# A minibinder against a GntR family regulator

The binder covers a surface made mostly of two target loops, with a few helical residues alongside. The target is a GntR family transcriptional regulator from Eubacteriales, possibly just one domain of it.

Target sequence: MNIEFNSREPLYVQIISHIKKEVICGNLNYGDVIPSRRELAEELEVNPNTVQRAYKEMESLNMIKTERNSLSTIAIDEEYMKIIKREYIEENFKLFRDSMKAIKVPKEELIELIKMEY

Starting binder, 71 residues: SREEALRVLLDYFDPESQVDVRALLERFASGEVSAAEATEEFREFLERKNPGDTPKEKRIIVETFQDVMAN

Backbone model:
Amino acid sequence: MNIEFNSREPLYVQIISHIKKEVICGNLNYGDVIPSRRELAEELEVNPNTVQRAYKEMESLNMIKTERNSLSTIAIDEEYMKIIKREYIEENFKLFRDSMKAIKVPKEELIELIKMEY
Amino acid sequence: SREEALRVLLDYFDPESQVDVRALLERFASGEVSAAEATEEFREFLERKNPGDTPKEKRIIVETFQDVMAN
Repeated sequence: MNIEFNSREPLYVQIISHIKKEVICGNLNYGDVIPSRRELAEELEVNPNTVQRAYKEMESLNMIKTERNSLSTIAIDEEYMKIIKREYIEENFKLFRDSMKAIKVPKEELIELIKMEY
Repeated sequence: SREEALRVLLDYFDPESQVDVRALLERFASGEVSAAEATEEFREFLERKNPGDTPKEKRIIVETFQDVMAN
């Protein structure tokens, strides 16, 4: 797992966002085993407490589950994935829309760009 | 924004340490210390408060501090 960390969000939030993206794009599926907290901290070169915070948050959000004496597994089912995917699309579209409106790009020009480039 | 950058920065610290971080930022804003001096004081503070942080983490946290100073 490789994450390009930035300074705009706390590191544990960026770990959670990465897991969400991997589920949305189909690289992680319901029931898949994710690395141990120690393994991920070593791989990402971050404090184990950072990964622990991310995993605890994901557990509280029902994104992962950990059974006693077992590694954590993805708990995001199809219904939950649809919600996460919709939120991701809406958030990114809002940023795009606001940026284009700021320089007054006409809607018709955006539609044509999508037809050509998407 | 400065407010969002400050929130991200303070999230790395417990409430007592947050007071110290805010005080350093105020000394920068008042002109008591330069950006370079404030950054060096922050690095030393970070070493004392978060000794388990890796070099990669420290670099990112320092960048966050610098983002707050830049607005």

On the target, one loop runs from Phe5 to Pro10 and the other from Glu45 to Asn47, flanked by Leu11, Leu44, Thr50 and Arg53. All structures and outcomes here are computed, and none has been tested by experiment. Each trial alters the working design, the best binder so far, and is compared with it.

## Helices 4 and 1 against the target loops

Problem 1. Does alanine in place of the binder's Lys56 enhance binding?

Solution. No, predicted binding falls sharply. Lys56, in helix 4, hydrogen-bonds to the backbone of target Leu44 and rests against Glu45. Alanine is probably too short to do either, and the variant finds no reliable placement.

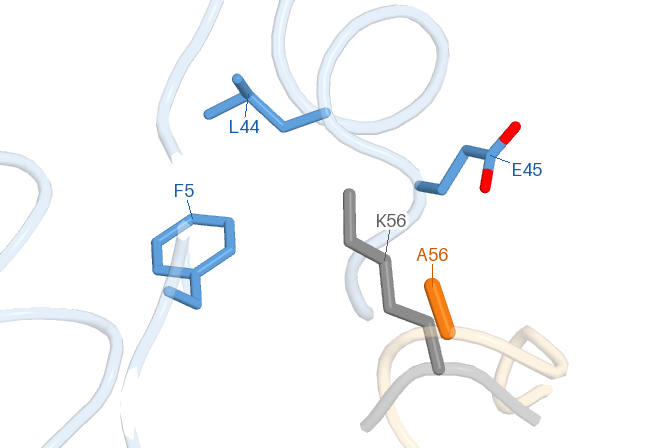
Alanine in place of Lys56 near Phe5, Leu44 and Glu45, with the old side chain gray, the new one orange and target residues blue. In every panel, a dashed line is a polar contact in that particular model; the text counts only contacts that most of the models share.

Problem 2. With phenylalanine in place of Lys56 and aspartate in place of Glu57, should the binder keep, gain or lose binding?

Solution. It is likely to lose a great deal. The binder's Glu57 lies against target Leu11, Val46 and Asn47, and hydrogen-bonds to Thr50 and the Asn47 backbone. Aspartate may fall short, or the ring at 56 may fit badly. The docking becomes uncertain, and neither change can be singled out.

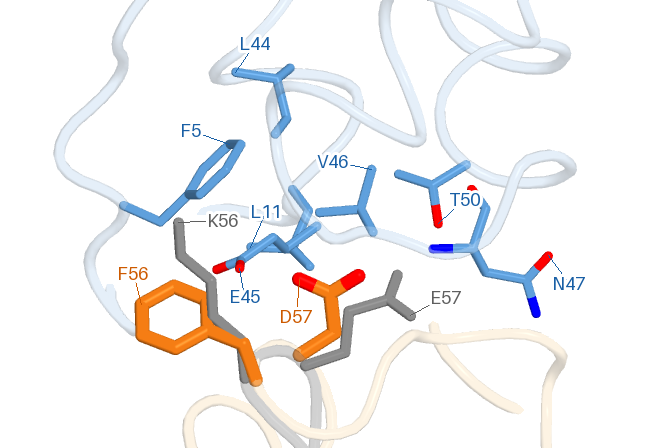
Phenylalanine in place of Lys56 and aspartate in place of Glu57, overlaid on the earlier pose near target Phe5, Glu45, Asn47 and Thr50.

Problem 3. State how phenylalanine in place of the binder's Tyr12 alters the interaction.

Solution. The predicted interaction is greatly diminished, with no dependable binding arrangement. Tyr12, in helix 1, sits against target Leu11. Phenylalanine keeps the ring and drops only the hydroxyl, so that group appears to matter in a way the packing alone does not explain.

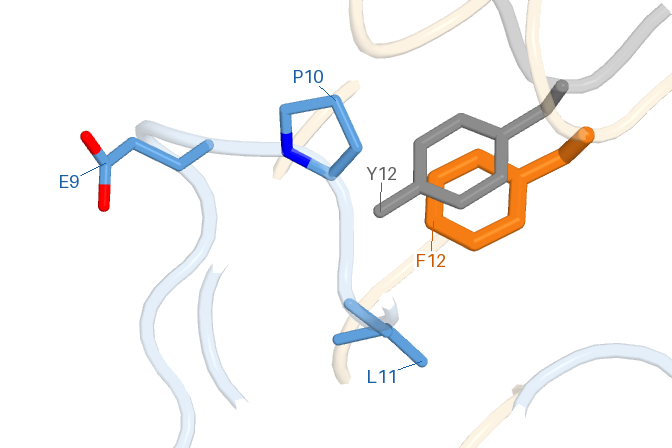
Phenylalanine in place of Tyr12, beside target Glu9, Pro10 and Leu11.

Problem 4. Is leucine in place of Lys56 likely to strengthen binding?

Solution. Yes, likely. Leucine gives up the hydrogen bond to target Leu44 but keeps touching Glu45 and reaches Phe5, a natural partner for a hydrophobic side chain. Elsewhere, binder Ile60 gains contact with target Asn6, while binder Asp53 loses its hydrogen bond to target Asn47. The new packing seems to outweigh the losses, and Leu56 joins the working design.

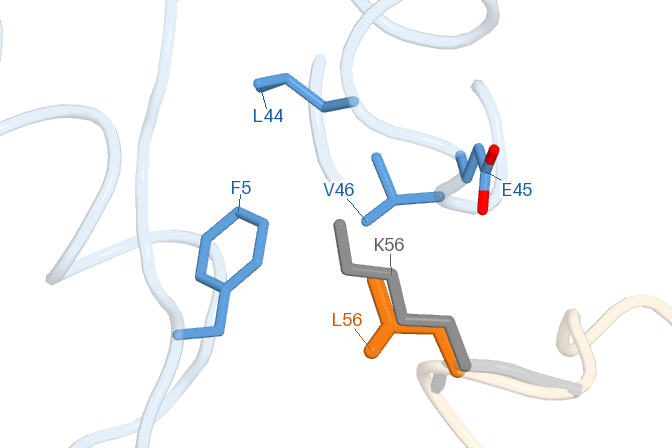
Leucine in place of Lys56, among target Phe5, Leu44, Glu45 and Val46.

Problem 5. Does asparagine in place of the binder's Asp67 enhance binding?

Solution. Yes, it is predicted to. Both residues hydrogen-bond to target Ser7 from helix 4, and binder Leu56 actually loses contact with target Glu45, so the contacts do not explain the gain. Perhaps a neutral amide is cheaper to shield from water than a charge. Asn67 is carried forward.

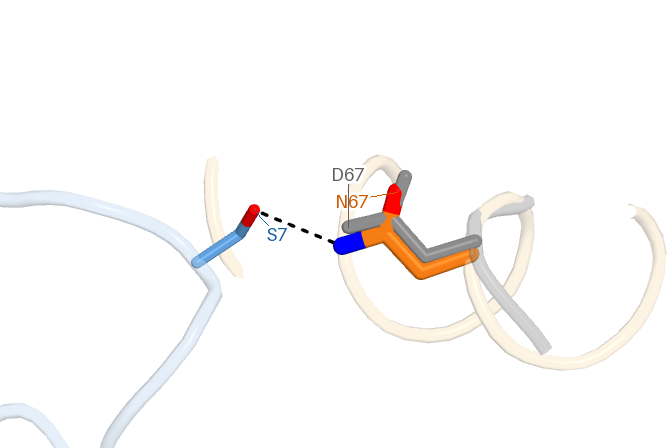
Asparagine in place of Asp67, next to target Ser7.

## The edge near target Arg53 and the surrounding binder

Problem 6. Is serine in place of the binder's Asp11 expected to keep, gain or lose binding?

Solution. It is likely to keep it. Asp11, in helix 1, touches target Pro10 and forms a salt bridge with Arg53. Serine trades these for a hydrogen bond from its backbone to Arg53, suggesting that the charge is dispensable. The working design retains Asp11.

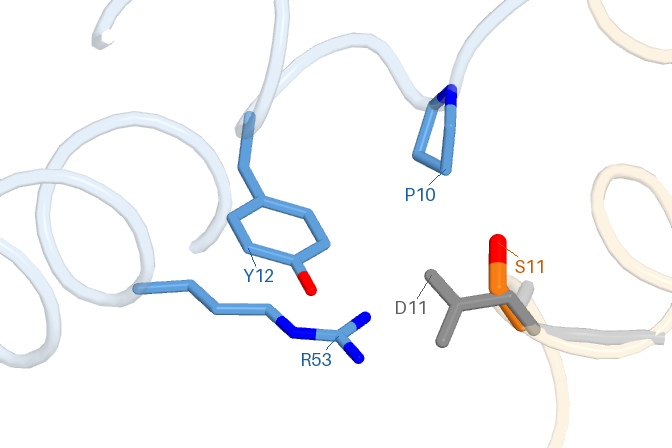
Serine in place of Asp11, near target Pro10, Tyr12 and Arg53.

Problem 7. State how leucine in place of the binder's Phe45 alters the interaction.

Solution. It leaves the modelled interaction about the same. Neither side chain keeps in touch with the target from this spot in helix 3, and Phe45 stays.

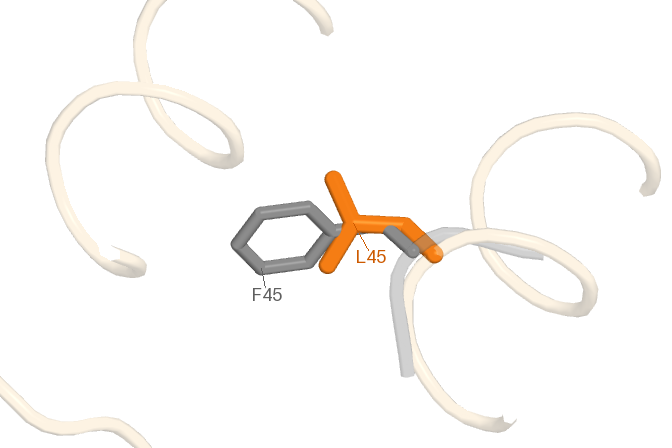
Leucine in place of Phe45, with no target residue near enough to draw.

Problem 8. Are serine in place of Asp11 and alanine in place of Asp53, both on the binder, likely to strengthen binding?

Solution. Yes, likely. Ser11 again swaps the salt bridge for a backbone hydrogen bond to target Arg53, and this time also touches Pro10. Binder position 53, in a loop, only grazes target Asn47 before and after. Since serine alone is neutral, the gain may come from alanine or from the pairing. Both changes enter the working design.

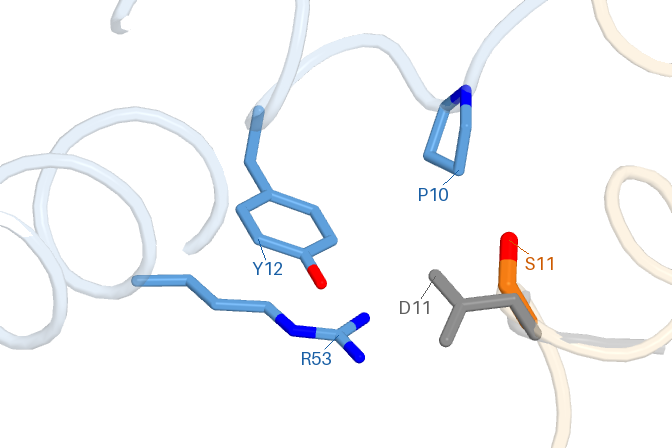
Serine in place of Asp11, with target Pro10, Tyr12 and Arg53.

Problem 9. Does alanine in place of the binder's Glu26 enhance binding?

Solution. No, predicted binding is essentially unaltered. This helix 2 position has no lasting target contact with or without its charge, and Glu26 remains.

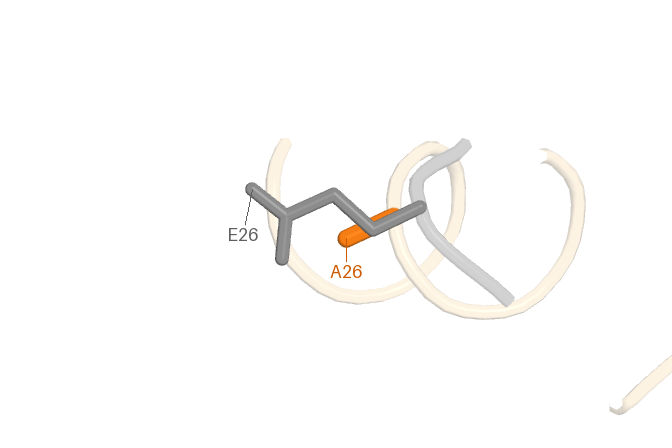
Alanine in place of Glu26, too far from the target for any of its residues to appear.

Problem 10. With proline in place of the binder's Glu63, should we expect binding to be kept, gained or lost?

Solution. A large loss is likely. Glu63 only brushes target Ser7, but it lies in helix 4 between Ile60 and Thr64, which both engage that serine. Proline lacks the amide hydrogen a helix needs and may distort this stretch, leaving the binder without a settled position.

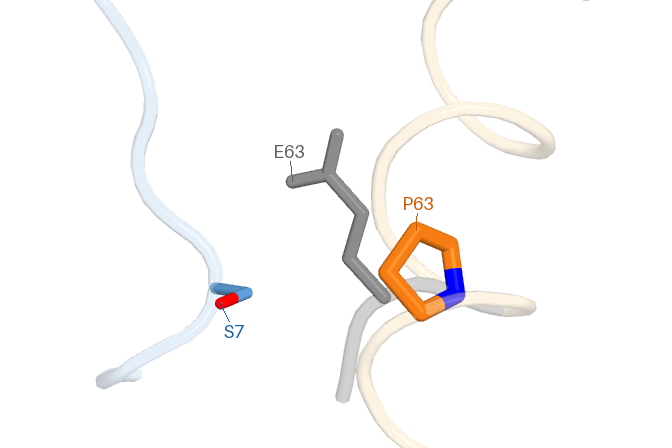
Proline in place of Glu63, near target Ser7.

Problem 11. State how glutamate in place of the binder's Asp20 alters the interaction.

Solution. The computed interaction hardly moves. The change lengthens an acidic side chain in helix 2, where neither version holds on to the target, and it is not adopted.

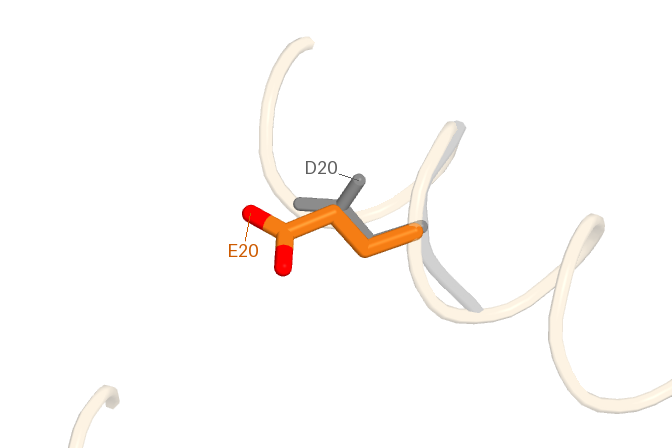
Glutamate in place of Asp20, with no target residue in range.

Problem 12. Is leucine in place of Phe45, now on the updated working design, likely to strengthen binding?

Solution. No, it is probably neutral again. The position still makes no regular contact with the target, and phenylalanine is kept.

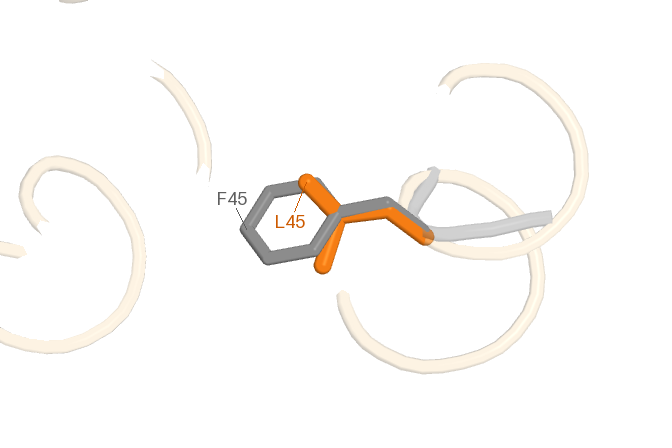
Leucine in place of Phe45, with no target residue close by.

Problem 13. Does aspartate in place of the binder's Glu16 enhance binding?

Solution. No, predicted binding is about the same. Neither acid engages the target steadily from helix 2. Binder Ser11 slips off target Pro10 at no evident cost, and Glu16 stays.

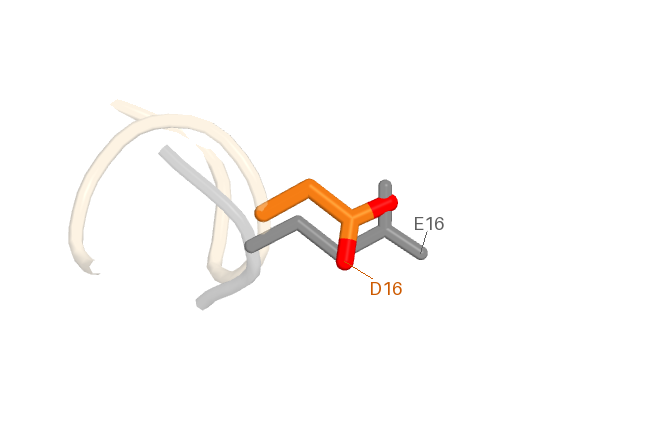
Aspartate in place of Glu16, without any target residue near enough to show.

## The binder loop and helix 4 around target Asn47

Problem 14. Is methionine in place of the binder's Ala53 expected to keep, gain or lose binding?

Solution. It is likely to lose binding. Like alanine, methionine only skims target Asn47, so its bulk buys no new contact. Binder Ser11 leaves target Pro10, but that also happens harmlessly in trial 13, so the cause is unclear.

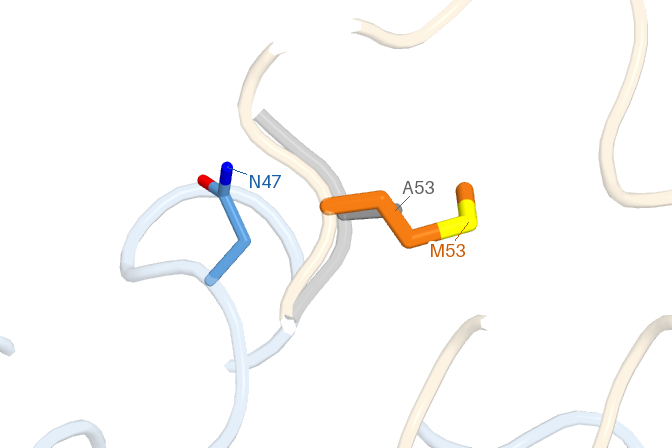
Methionine in place of Ala53, beside target Asn47.

Problem 15. State how tyrosine in place of the binder's Gly52 alters the interaction.

Solution. The predicted interaction is diminished. The backbone hydrogen bond from this loop position to target Asn47 survives, the ring gains no partner, and binder Ser11 again leaves target Pro10. Possibly the loop prefers a conformation that glycine adopts more easily.

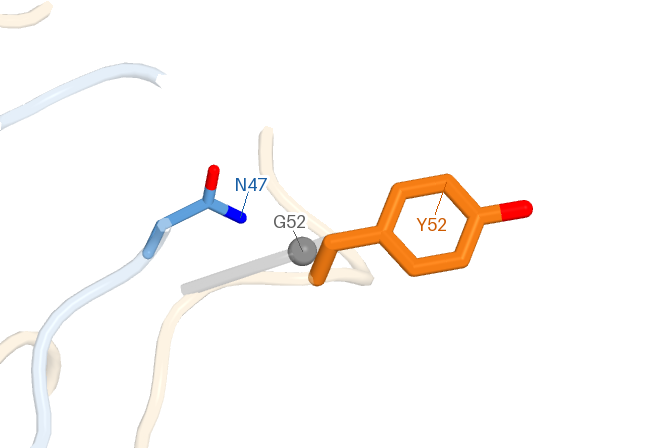
Tyrosine in place of Gly52, beside target Asn47.

Problem 16. Is phenylalanine in place of Glu63 likely to strengthen binding?

Solution. No, it probably weakens it severely, and the model cannot place the binder with confidence. Glutamate's faint contact with target Ser7 hardly explains this. With proline faring as badly, helix breaking cannot be the whole story at this position, and its polar side chain may matter too.

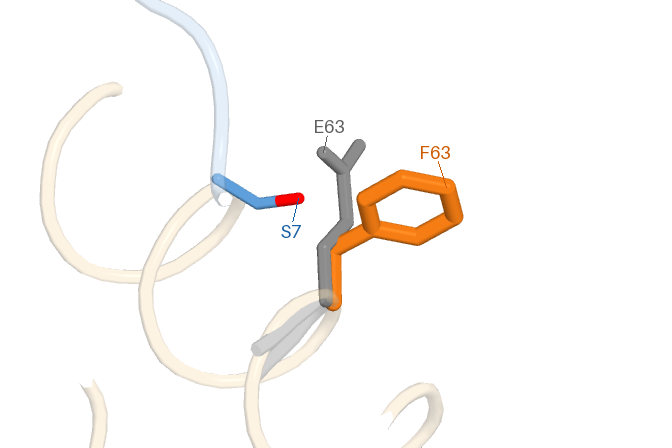
Phenylalanine in place of Glu63, near target Ser7.

Problem 17. Does histidine in place of Leu56 enhance binding?

Solution. No, predicted binding drops steeply. Histidine touches target Glu45 instead of Phe5, and binder Ile60 loses target Asn6. Taken with alanine and lysine, this suggests that the site wants an aliphatic chain with some reach, which a polar ring cannot supply.

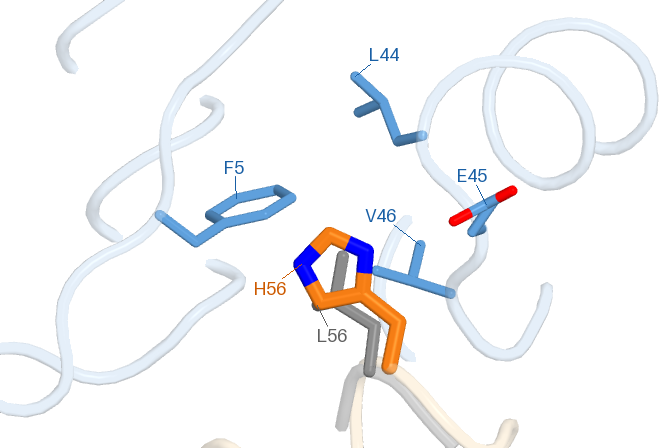
Histidine in place of Leu56, among target Phe5, Leu44, Glu45 and Val46.

Problem 18. With tryptophan in place of Glu57, should the binder keep, gain or lose binding?

Solution. It is likely to lose heavily, and no trustworthy complex emerges. The bulky indole probably crowds the space between target Leu11, Val46 and Asn47, and it cannot accept hydrogen bonds from Thr50 and the Asn47 backbone as a carboxylate can.

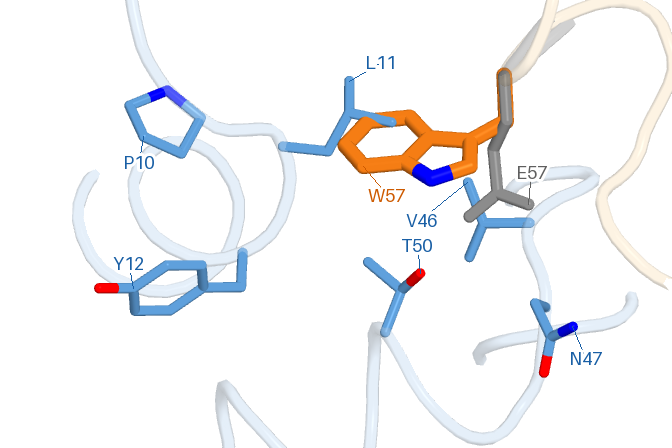
Tryptophan in place of Glu57, overlaid on the earlier pose near target Leu11, Val46, Asn47 and Thr50.

## The whole interface

The best design overall comes from trial 8 and carries Ser11, Ala53, Leu56 and Asn67. It is predicted to bind far better than the starting design, with a confidently modelled interface.

Final binder: SREEALRVLLSYFDPESQVDVRALLERFASGEVSAAEATEEFREFLERKNPGATPLEKRIIVETFQNVMAN

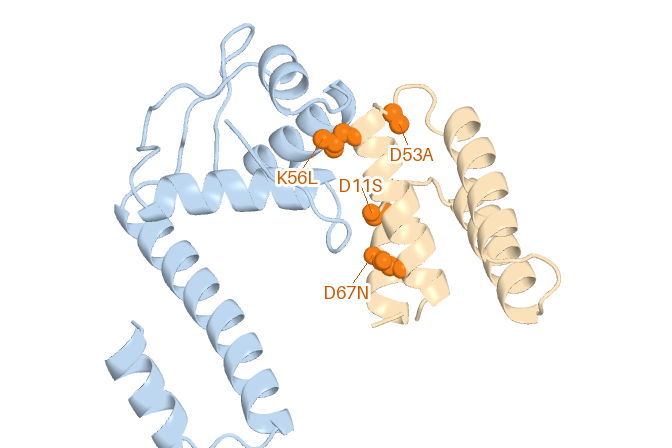
The final complex, with the target pale blue, the binder pale orange and side chains that differ from the start as orange spheres.

The predictions favor an interface carried mainly by the binder's helix 4. There, Glu57 supplies a carboxylate for target Asn47 and Thr50, Leu56 and Ile60 give aliphatic cover to target Phe5, and Thr64 and a neutral Asn67 hydrogen-bond to target Ser7.

In helix 1, they favor tyrosine at 12, which in the final model touches target Pro10 and Leu11 and hydrogen-bonds to the Leu11 backbone, plausibly through its hydroxyl. Binder Val8 lies along target Arg8 to Pro10, and serine suffices at 11. In the binder's loop, small residues are preferred at 52 and 53, while Thr54 holds target Glu45 and Val46.

The changes tried at binder positions 16, 20, 26 and 45 make little predicted difference. The models argue against phenylalanine at 12, bulk at 52 or 53, alanine or histidine at 56, tryptophan at 57, and proline or phenylalanine at 63.